The target was the sensory transduction regulator from Desulfatibacillum: MAGSWNCVRTRDLLEDLGVSIVKEDVSRGLLVASDEANAIINMVFDCDGEVLIMEQIVSVVPENNTEEFFKRVLQINREILYGAFAVDINARVLLFRATHPFDRLTKYMIESSLRGLEQAMGLFGTELARFHSAAG

The starting nanobody, numbered sequentially along its chain, was: QVQLQESGGGLVQPGGSLRLSCAASGSFFNPISMGWYRQAPGKQRELVAAIYIDGSANYADSVKGRFTISRDNAKNTVYLQMNSLKPEDTAVYYCTAEELLPRGPYWGQGTQVTVSS

The two are predicted to dock like this:
């Protein structure tokens, strides 16, 4: 199946980048990978289809100041190359999400999304975490 | 596929306690949350509690302070400790699980909780 071939290709590119494969289900076209020193923590790679989808849980959405939190996240997205923060369908979990077509997929495209998440967490992670404080 | 098996339901007097368990079997590949919904006769299914991969929890207002959700990741099991039970807690309780990227949601068969004197 196209998903399993693309999954093997994606796995090989990740290993070449030094990112560790944590779990793999090639028949469903899924990988989980980590490089914790560089902010990649159980990132999921969906290889089933014509587009590689990369997603990582970043945090839960804070219970308070949610409007200000989402506004700030959208502003930060202008600073991220090759990806963006998003929320799950229930708006309870903040995700990093990137997509890349498998047609002409390069190591550079994957690396750019990984660096985008790493840089965003380095620059903005502490600021976003403060929204979980009860500062009201 | 993930299969969910609830246990721990039953009949209890008002003010009593029950502990629900839900064990996940099969491939639980990309967990994001596990939780509990309930449905009383003639009412819509409603969220009771959820616990996320980072250990944080979310509760319905009607159960805050009385119910506690917890998770044993080694056993892929979620628990709902229900204290100070009231007749309005009477419902079928369904275990749920979600994975990152659309691989679910998964639902258990449900376990009956009845609070009656």
């Amino acid at each position: 199946m196209a998903g399993s071939w693309n999954c093997v290709r994606t796995r090989d590119l990740l290993e070449d980048l030094g990112v560790s494969i944590v779990k793999e289900d090639v028949s469903r076209g899924l990988l989980v990978a980590s490089d914790e020193a560089n902010a990649i923590i159980n990132m999921v790679f969906d290889c089933d289809g014509e587009v590689l989808i990369m997603e990582q849980i970043v945090s839960v959405v804070p219970e308070n100041n949610t409007e200000e939190f989402f506004k700030r996240v959208l502003q930060i997205n202008r600073e991220i190359l090759y990806g963006a923060f998003a929320v799950d369908i229930n708006a309870r979990v903040l995700l990093f999400r990137a997509t890349h077509p498998f047609d002409r997929l390069t190591k550079y495209m994957i690396e750019s999304s990984l660096r985008g998440l790493e840089q965003a967490m380095g620059l903005f992670g502490t600021e976003l975490a403060r929204f979980h404080s009860a500062a009201g | 596929q993930v299969q969910l098996q609830e246990s721990g339901g039953g009949l209890v007097q008002p003010g009593g306690s029950l502990r629900l368990s839900c064990a996940a079997s099969g491939s639980f590949f990309n967990p994001i949350s596990m939780g509990w919904y309930r449905q009383a006769p003639g009412k819509q299914r409603e969220l009771v509690a959820a616990i996320y991969i980072d250990g944080s929890a979310n509760y319905a207002d009607s159960v805050k302070g009385r119910f506690t959700i917890s998770r044993d990741n080694a056993k892929n099991t979620v628990y709902l400790q229900m204290n100070s039970l009231k007749p309005e807690d009477t419902a079928v309780y369904y275990c749920t699980a979600e994975e990152l990227l659309p691989r679910g949601p998964y639902w258990g068969q449900g376990t009956q909780v009845t609070v009656s004197s």

Every structure and outcome here was predicted by computation, and none was measured in an experiment.

We begin with Phe28→Asp/Phe29→Asp, in the binder's CDR1. Predicted affinity fell. Phe28 had made no lasting contact, but Phe29 had rested against the target's Lys23, Glu24, Asp25, Leu30 and Val32. The mutant could not be placed on the target with confidence, so we can only infer that two negative charges suited this partly greasy, partly acidic patch poorly. The starting design stayed.

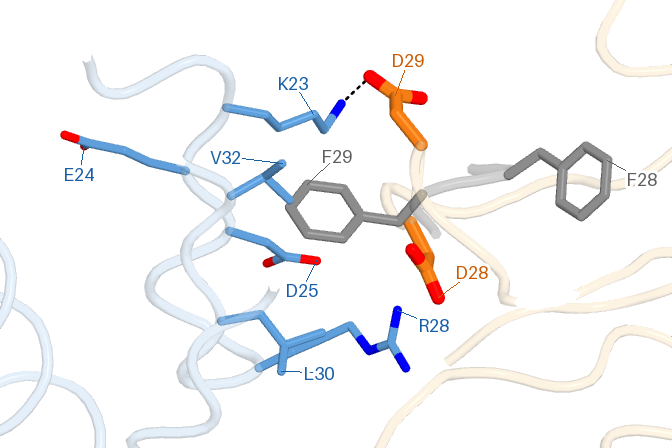
Phe28→Asp/Phe29→Asp is shown with old side chains in gray, new ones in orange, and target residues including Lys23, Asp25, Leu30 and Val32 in blue. The close-ups each come from a single predicted structure, whose polar contacts are dashed; a bond that most other predictions lack is treated as absent in the text.

With Phe29→Ile/Asn30→Ile, predicted affinity rose, and this mutant became the best design so far. Ile29 kept a backbone hydrogen bond to target Lys23 and still lay against target Leu30 and Val32, while leaving the two acids. Asn30 had touched only target Val44, whereas Ile30 also reached Val32 and Asn42. Branched hydrocarbon side chains plausibly matched this surface of leucine and valines.

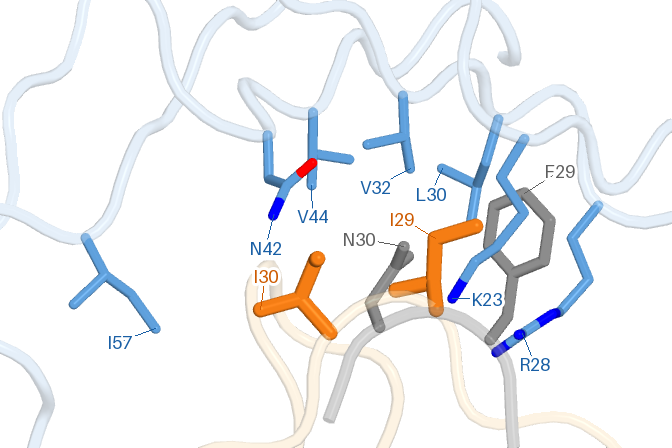
Phe29→Ile/Asn30→Ile is shown with target Lys23, Leu30, Val32, Asn42 and Val44.

Next came Phe28→Ile/Pro31→Leu/Glu98→Leu, which raised predicted affinity and was carried forward. Where Phe28 had only grazed the target, Ile28 made a backbone hydrogen bond to its Lys23. The binder's Leu31 found no regular partner. In CDR3, Glu98 had hydrogen-bonded to target Asn90 but sat near the negative charge of Asp88, and leucine removed both the bond and the repulsion. That may have been a good trade, though the three edits were not separated.

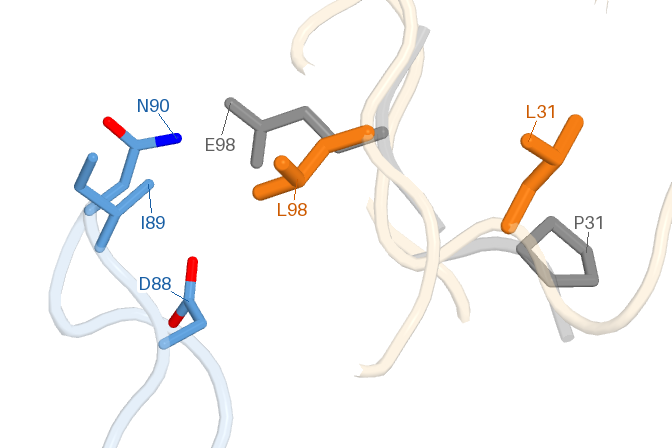
Glu98→Leu and Pro31→Leu appear with target Asp88, Ile89 and Asn90.

Gly104→Glu was a single edit in CDR3, and predicted affinity rose. Neither residue held a steady contact with the target, so direct contacts do not explain the result. Elsewhere, the binder's Ile32 shifted from target Val93 to Asp88, and its Tyr52 met target Asn90. Replacing a flexible glycine may have altered how the loops settled. Glu104 was kept.

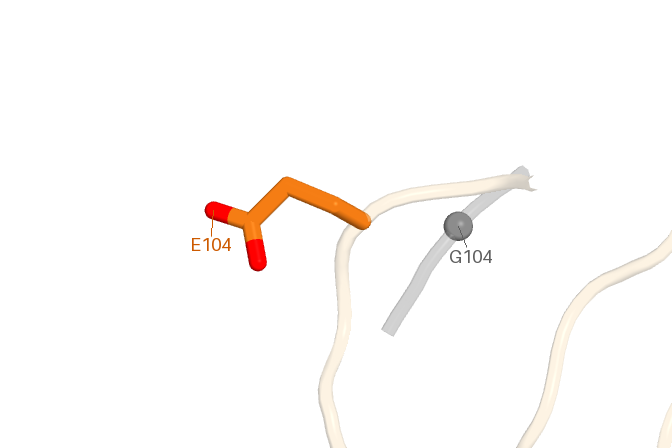
Gly104→Glu is shown with no target residue near enough to draw.

The following mutant carried Ile30→Asn alone. Predicted affinity fell, and Ile30 stayed. Both side chains touched target Val44, and asparagine even added a hydrogen bond to the backbone of target Asn42. Why was that not enough? A polar group must give up water to enter an interface, and the new bond probably repaid less than isoleucine gained by burying hydrocarbon.

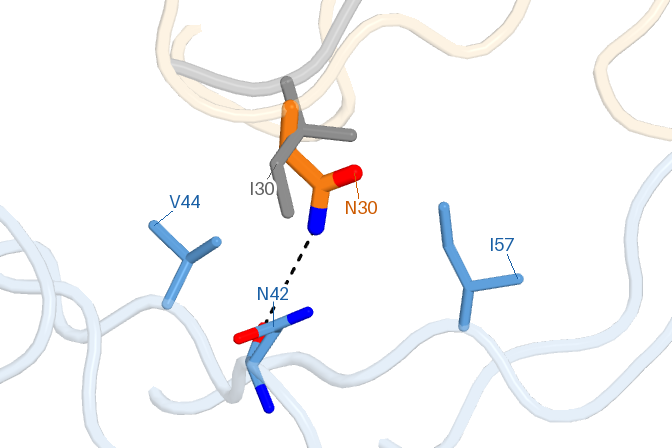
Ile30→Asn is seen beside target Asn42, Val44 and Ile57.

In CDR2, Asp54→Val/Asn58→Gln lowered predicted affinity and was dropped. Valine lay against target Val60 as aspartate had, and glutamine, like asparagine, only brushed target Arg92. The binder's Ile32 moved from target Asp88 back to Val93, but the contacts offer no clear cause for the loss.

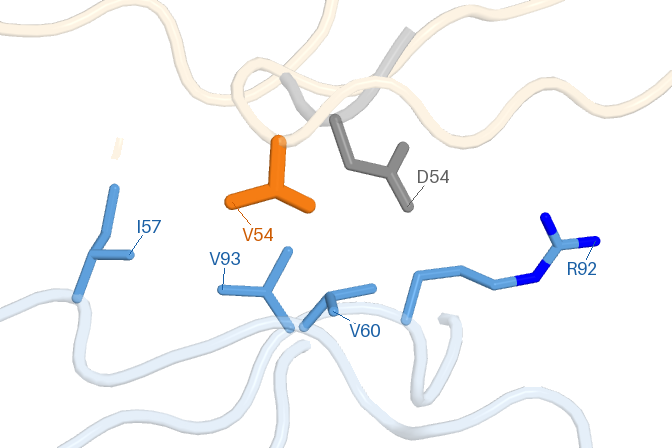
Asp54→Val is shown among target Ile57, Val60, Arg92 and Val93.

For Ile29→Phe/Ile32→Leu/Ser56→Val, predicted affinity fell sharply. Phe29 reached target Glu24 and Leu31 but lost the contact that Ile29 had by then made with Val44. Leu32 added target Val93 to the existing contact with Asp88. Val56 could lean on target Arg92 but lacked the hydroxyl through which serine had bonded to it. Either lost interaction could have mattered, and none of the edits was kept.

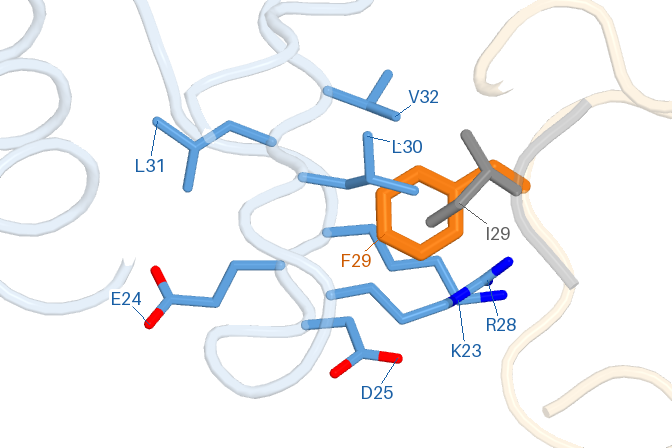
Ile29→Phe appears with target Lys23, Glu24, Leu30, Leu31 and Val32.

Ile30→Thr/Asn58→Leu brought a fall in predicted affinity, leaving the best design so far unchanged. Threonine still touched target Val44, though with a more polar side chain, and Leu58 lost the faint contact with target Arg92. The binder's Ser27 and Ile28 also lost their hydrogen bonds to target Asp25, Arg28 and Lys23, which suggests that CDR1 sat less securely.

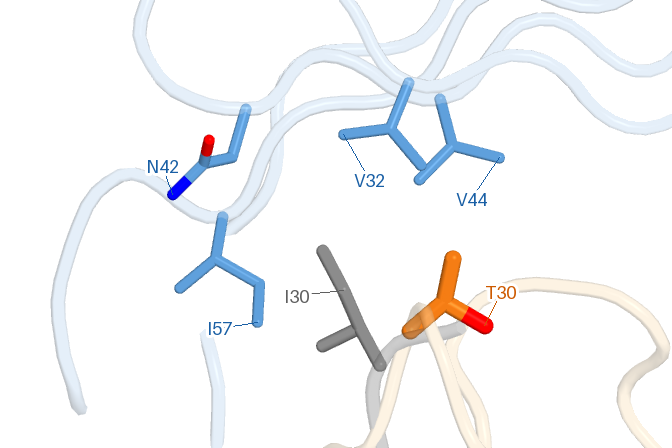
Ile30→Thr is drawn with target Val32, Asn42, Val44 and Ile57.

Then came Ile32→Val/Asn58→Asp/Pro102→Ala. Predicted affinity rose, and all three were carried forward. The binder's Val32 touched both Asp88 and Val93 on the target, where isoleucine had touched only Asp88. Asp58 turned a glancing contact with target Arg92 into a salt bridge, despite the like charge of target Glu63 nearby. Ala102 gave up proline's contact with target Leu30, while the binder's Leu98 settled against target Asp88 and Ile89. The salt bridge is an attractive explanation, since neither glutamine nor leucine could form one, but Asp58 was never tried alone.

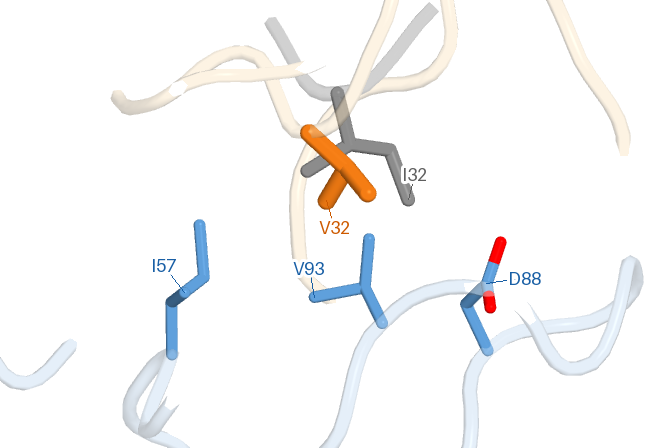
Ile32→Val is shown with target Ile57, Asp88 and Val93.

Ile30→Val/Ile53→Val shortened two side chains by a carbon each, and predicted affinity rose. Val30 stayed on target Val32 and Val44 while letting go of the polar Asn42, and Val53 kept the contact with target Ile57. The binder's Leu100 also reached target Gln56. Perhaps the smaller residues let the surfaces fit more closely. This mutant became the best design so far.

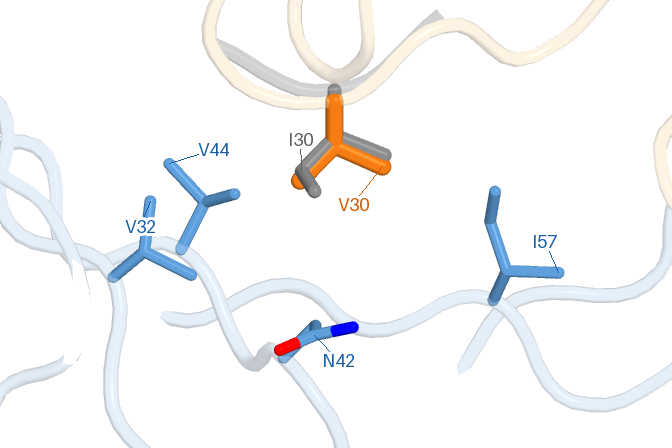
Ile30→Val is seen against target Val32, Asn42, Val44 and Ile57.

Ile28→Phe/Ile29→Phe/Val30→Asn restored three starting residues. Predicted affinity fell steeply, and the mutant was set aside. Position 28 kept its backbone bond to target Lys23, but position 29 lost its own, along with its contact with target Val44. Asn30 bonded to the backbone of target Asn42 instead of covering Val32 and Val44. Once more, polar bonding seemed a poor substitute for nonpolar contact here.

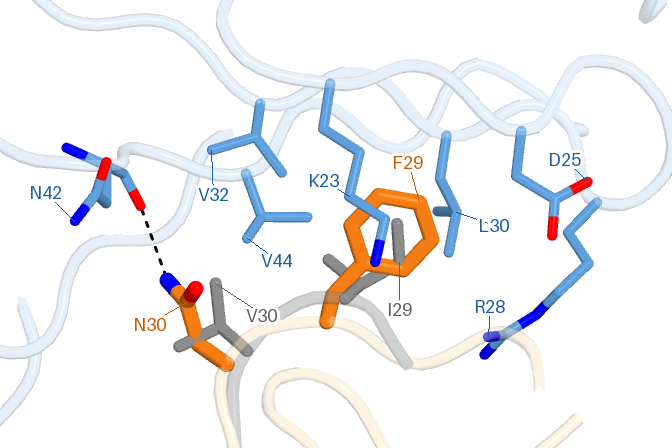
Ile29→Phe and Val30→Asn appear with target Lys23, Leu30, Val32, Asn42 and Val44.

With Leu98→Ile, predicted affinity was essentially unchanged. Leucine had touched target Asp88 and Ile89, and isoleucine kept only Ile89. New contacts from the binder's Pro105 to target Ile89, and from its Val32 to target Ile57, may have made up the difference. Leu98 remained.

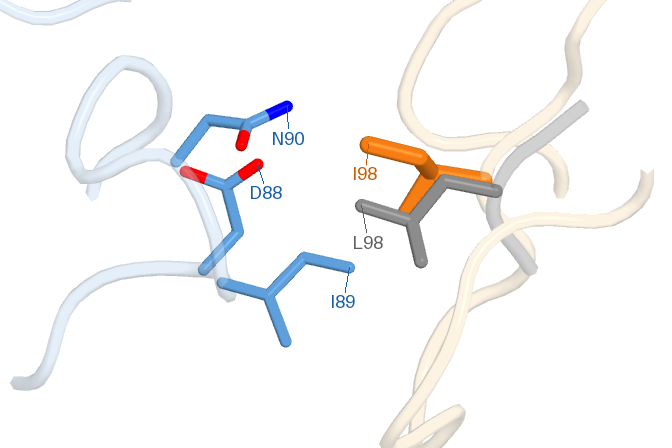
Leu98→Ile is drawn beside target Asp88, Ile89 and Asn90.

Leu31→Ile/Leu98→Gly/Leu101→Gly produced a large fall in predicted affinity and was discarded. Binder position 31 only skimmed target Ile57 either way. Gly98, however, lost target Asp88 and Ile89. Leu101 had lain against target Val44, Asp46 and Glu55, with a backbone hydrogen bond to Glu55, and glycine there hardly reached the surface. Removing two leucines probably left gaps and loosened CDR3.

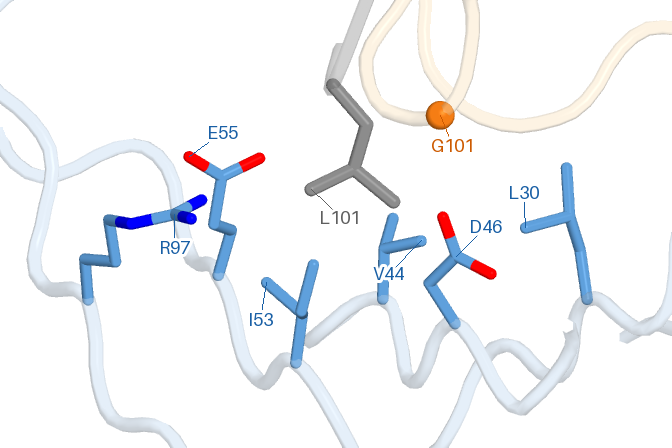
Leu101→Gly is shown with target residues including Val44, Asp46 and Glu55.

After Ile29→Asp/Val32→Arg, predicted affinity fell far below that of the best design so far, which stood. Asp29 held on to target Val44 alone, losing Lys23, Asp25, Leu30 and Val32. Arg32 formed a salt bridge with target Asp88 but left Val93, and the binder's Leu98 came away from target Asp88 and Ile89. One charge pair apparently could not offset so much lost packing.

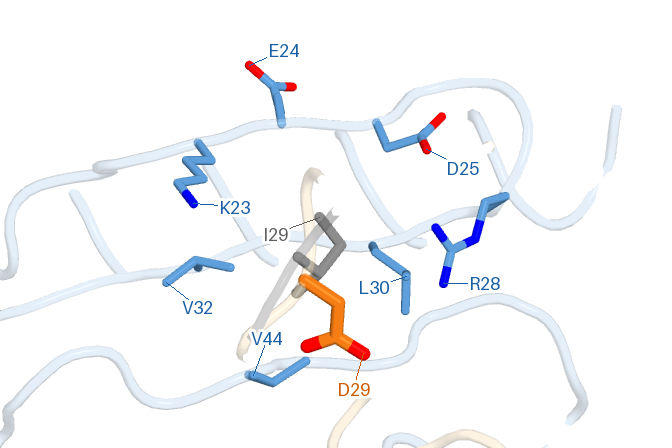
Ile29→Asp appears with target Lys23, Asp25, Leu30, Val32 and Val44.

The mutant Ile28→Trp/Glu104→Ile lowered predicted affinity greatly and was not kept. Ile28 had offered just a backbone bond, which tryptophan retained while spreading over target Lys23 to Asp25 and Leu30 to Val32. Yet the binder's Ser27 lost its hydrogen bonds to target Asp25 and Arg28, and Ile29 lost its bond to Lys23. The large ring may have displaced its neighbours. Glu104 had barely reached target Ile89 and isoleucine made no steady contact, but glutamate had helped on its own earlier, so its removal may share the blame.

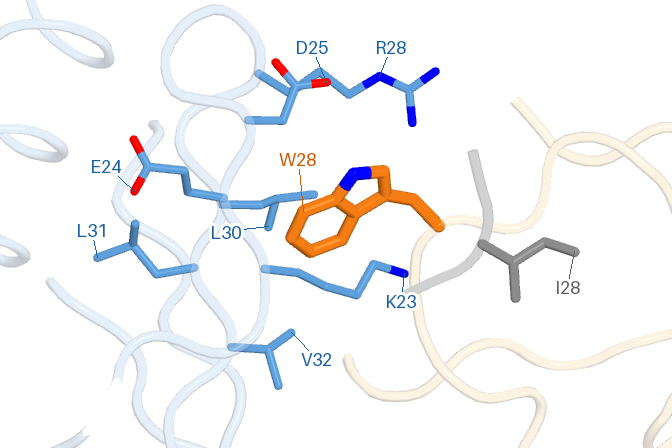
Ile28→Trp is shown with target Lys23, Glu24, Asp25, Leu30, Leu31 and Val32.

The best design overall was therefore the one completed by Ile30→Val/Ile53→Val, with a confidently modelled interface and predicted affinity far above the start. It carried Phe28→Ile/Phe29→Ile/Asn30→Val/Pro31→Leu/Ile32→Val in CDR1, Ile53→Val/Asn58→Asp in CDR2, and Glu98→Leu/Pro102→Ala/Gly104→Glu in CDR3.

Its sequence was: QVQLQESGGGLVQPGGSLRLSCAASGSIIVLVSMGWYRQAPGKQRELVAAIYVDGSADYADSVKGRFTISRDNAKNTVYLQMNSLKPEDTAVYYCTALELLAREPYWGQGTQVTVSS

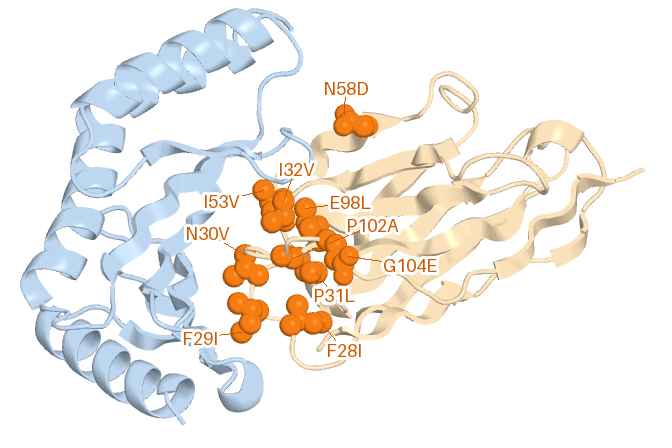
The whole final complex is shown with the target pale blue, the binder pale orange, and side chains that differ from the start as orange spheres.

So what did this target want from a binder? The predictions favored compact, branched nonpolar residues at binder positions 29 and 30, over target Leu30, Val32 and Val44. They favored designs with valines at 32 and 53, leucine or isoleucine at 98 against target Ile89, and leucines retained at 100 and 101 around target Val44 and Glu55. Around that core, the preferred design had hydrogen bonds from binder positions 27 to 29, salt bridges from Asp58 to target Arg92 and from Glu99 to target Arg28, and a glutamate at 104 whose benefit remained unexplained.

The predictions argued most directly against asparagine at binder position 30. On the evidence of combined edits, they also disfavored aspartate or aromatic rings at 28 and 29, and glycines in place of the leucines at 98 and 101.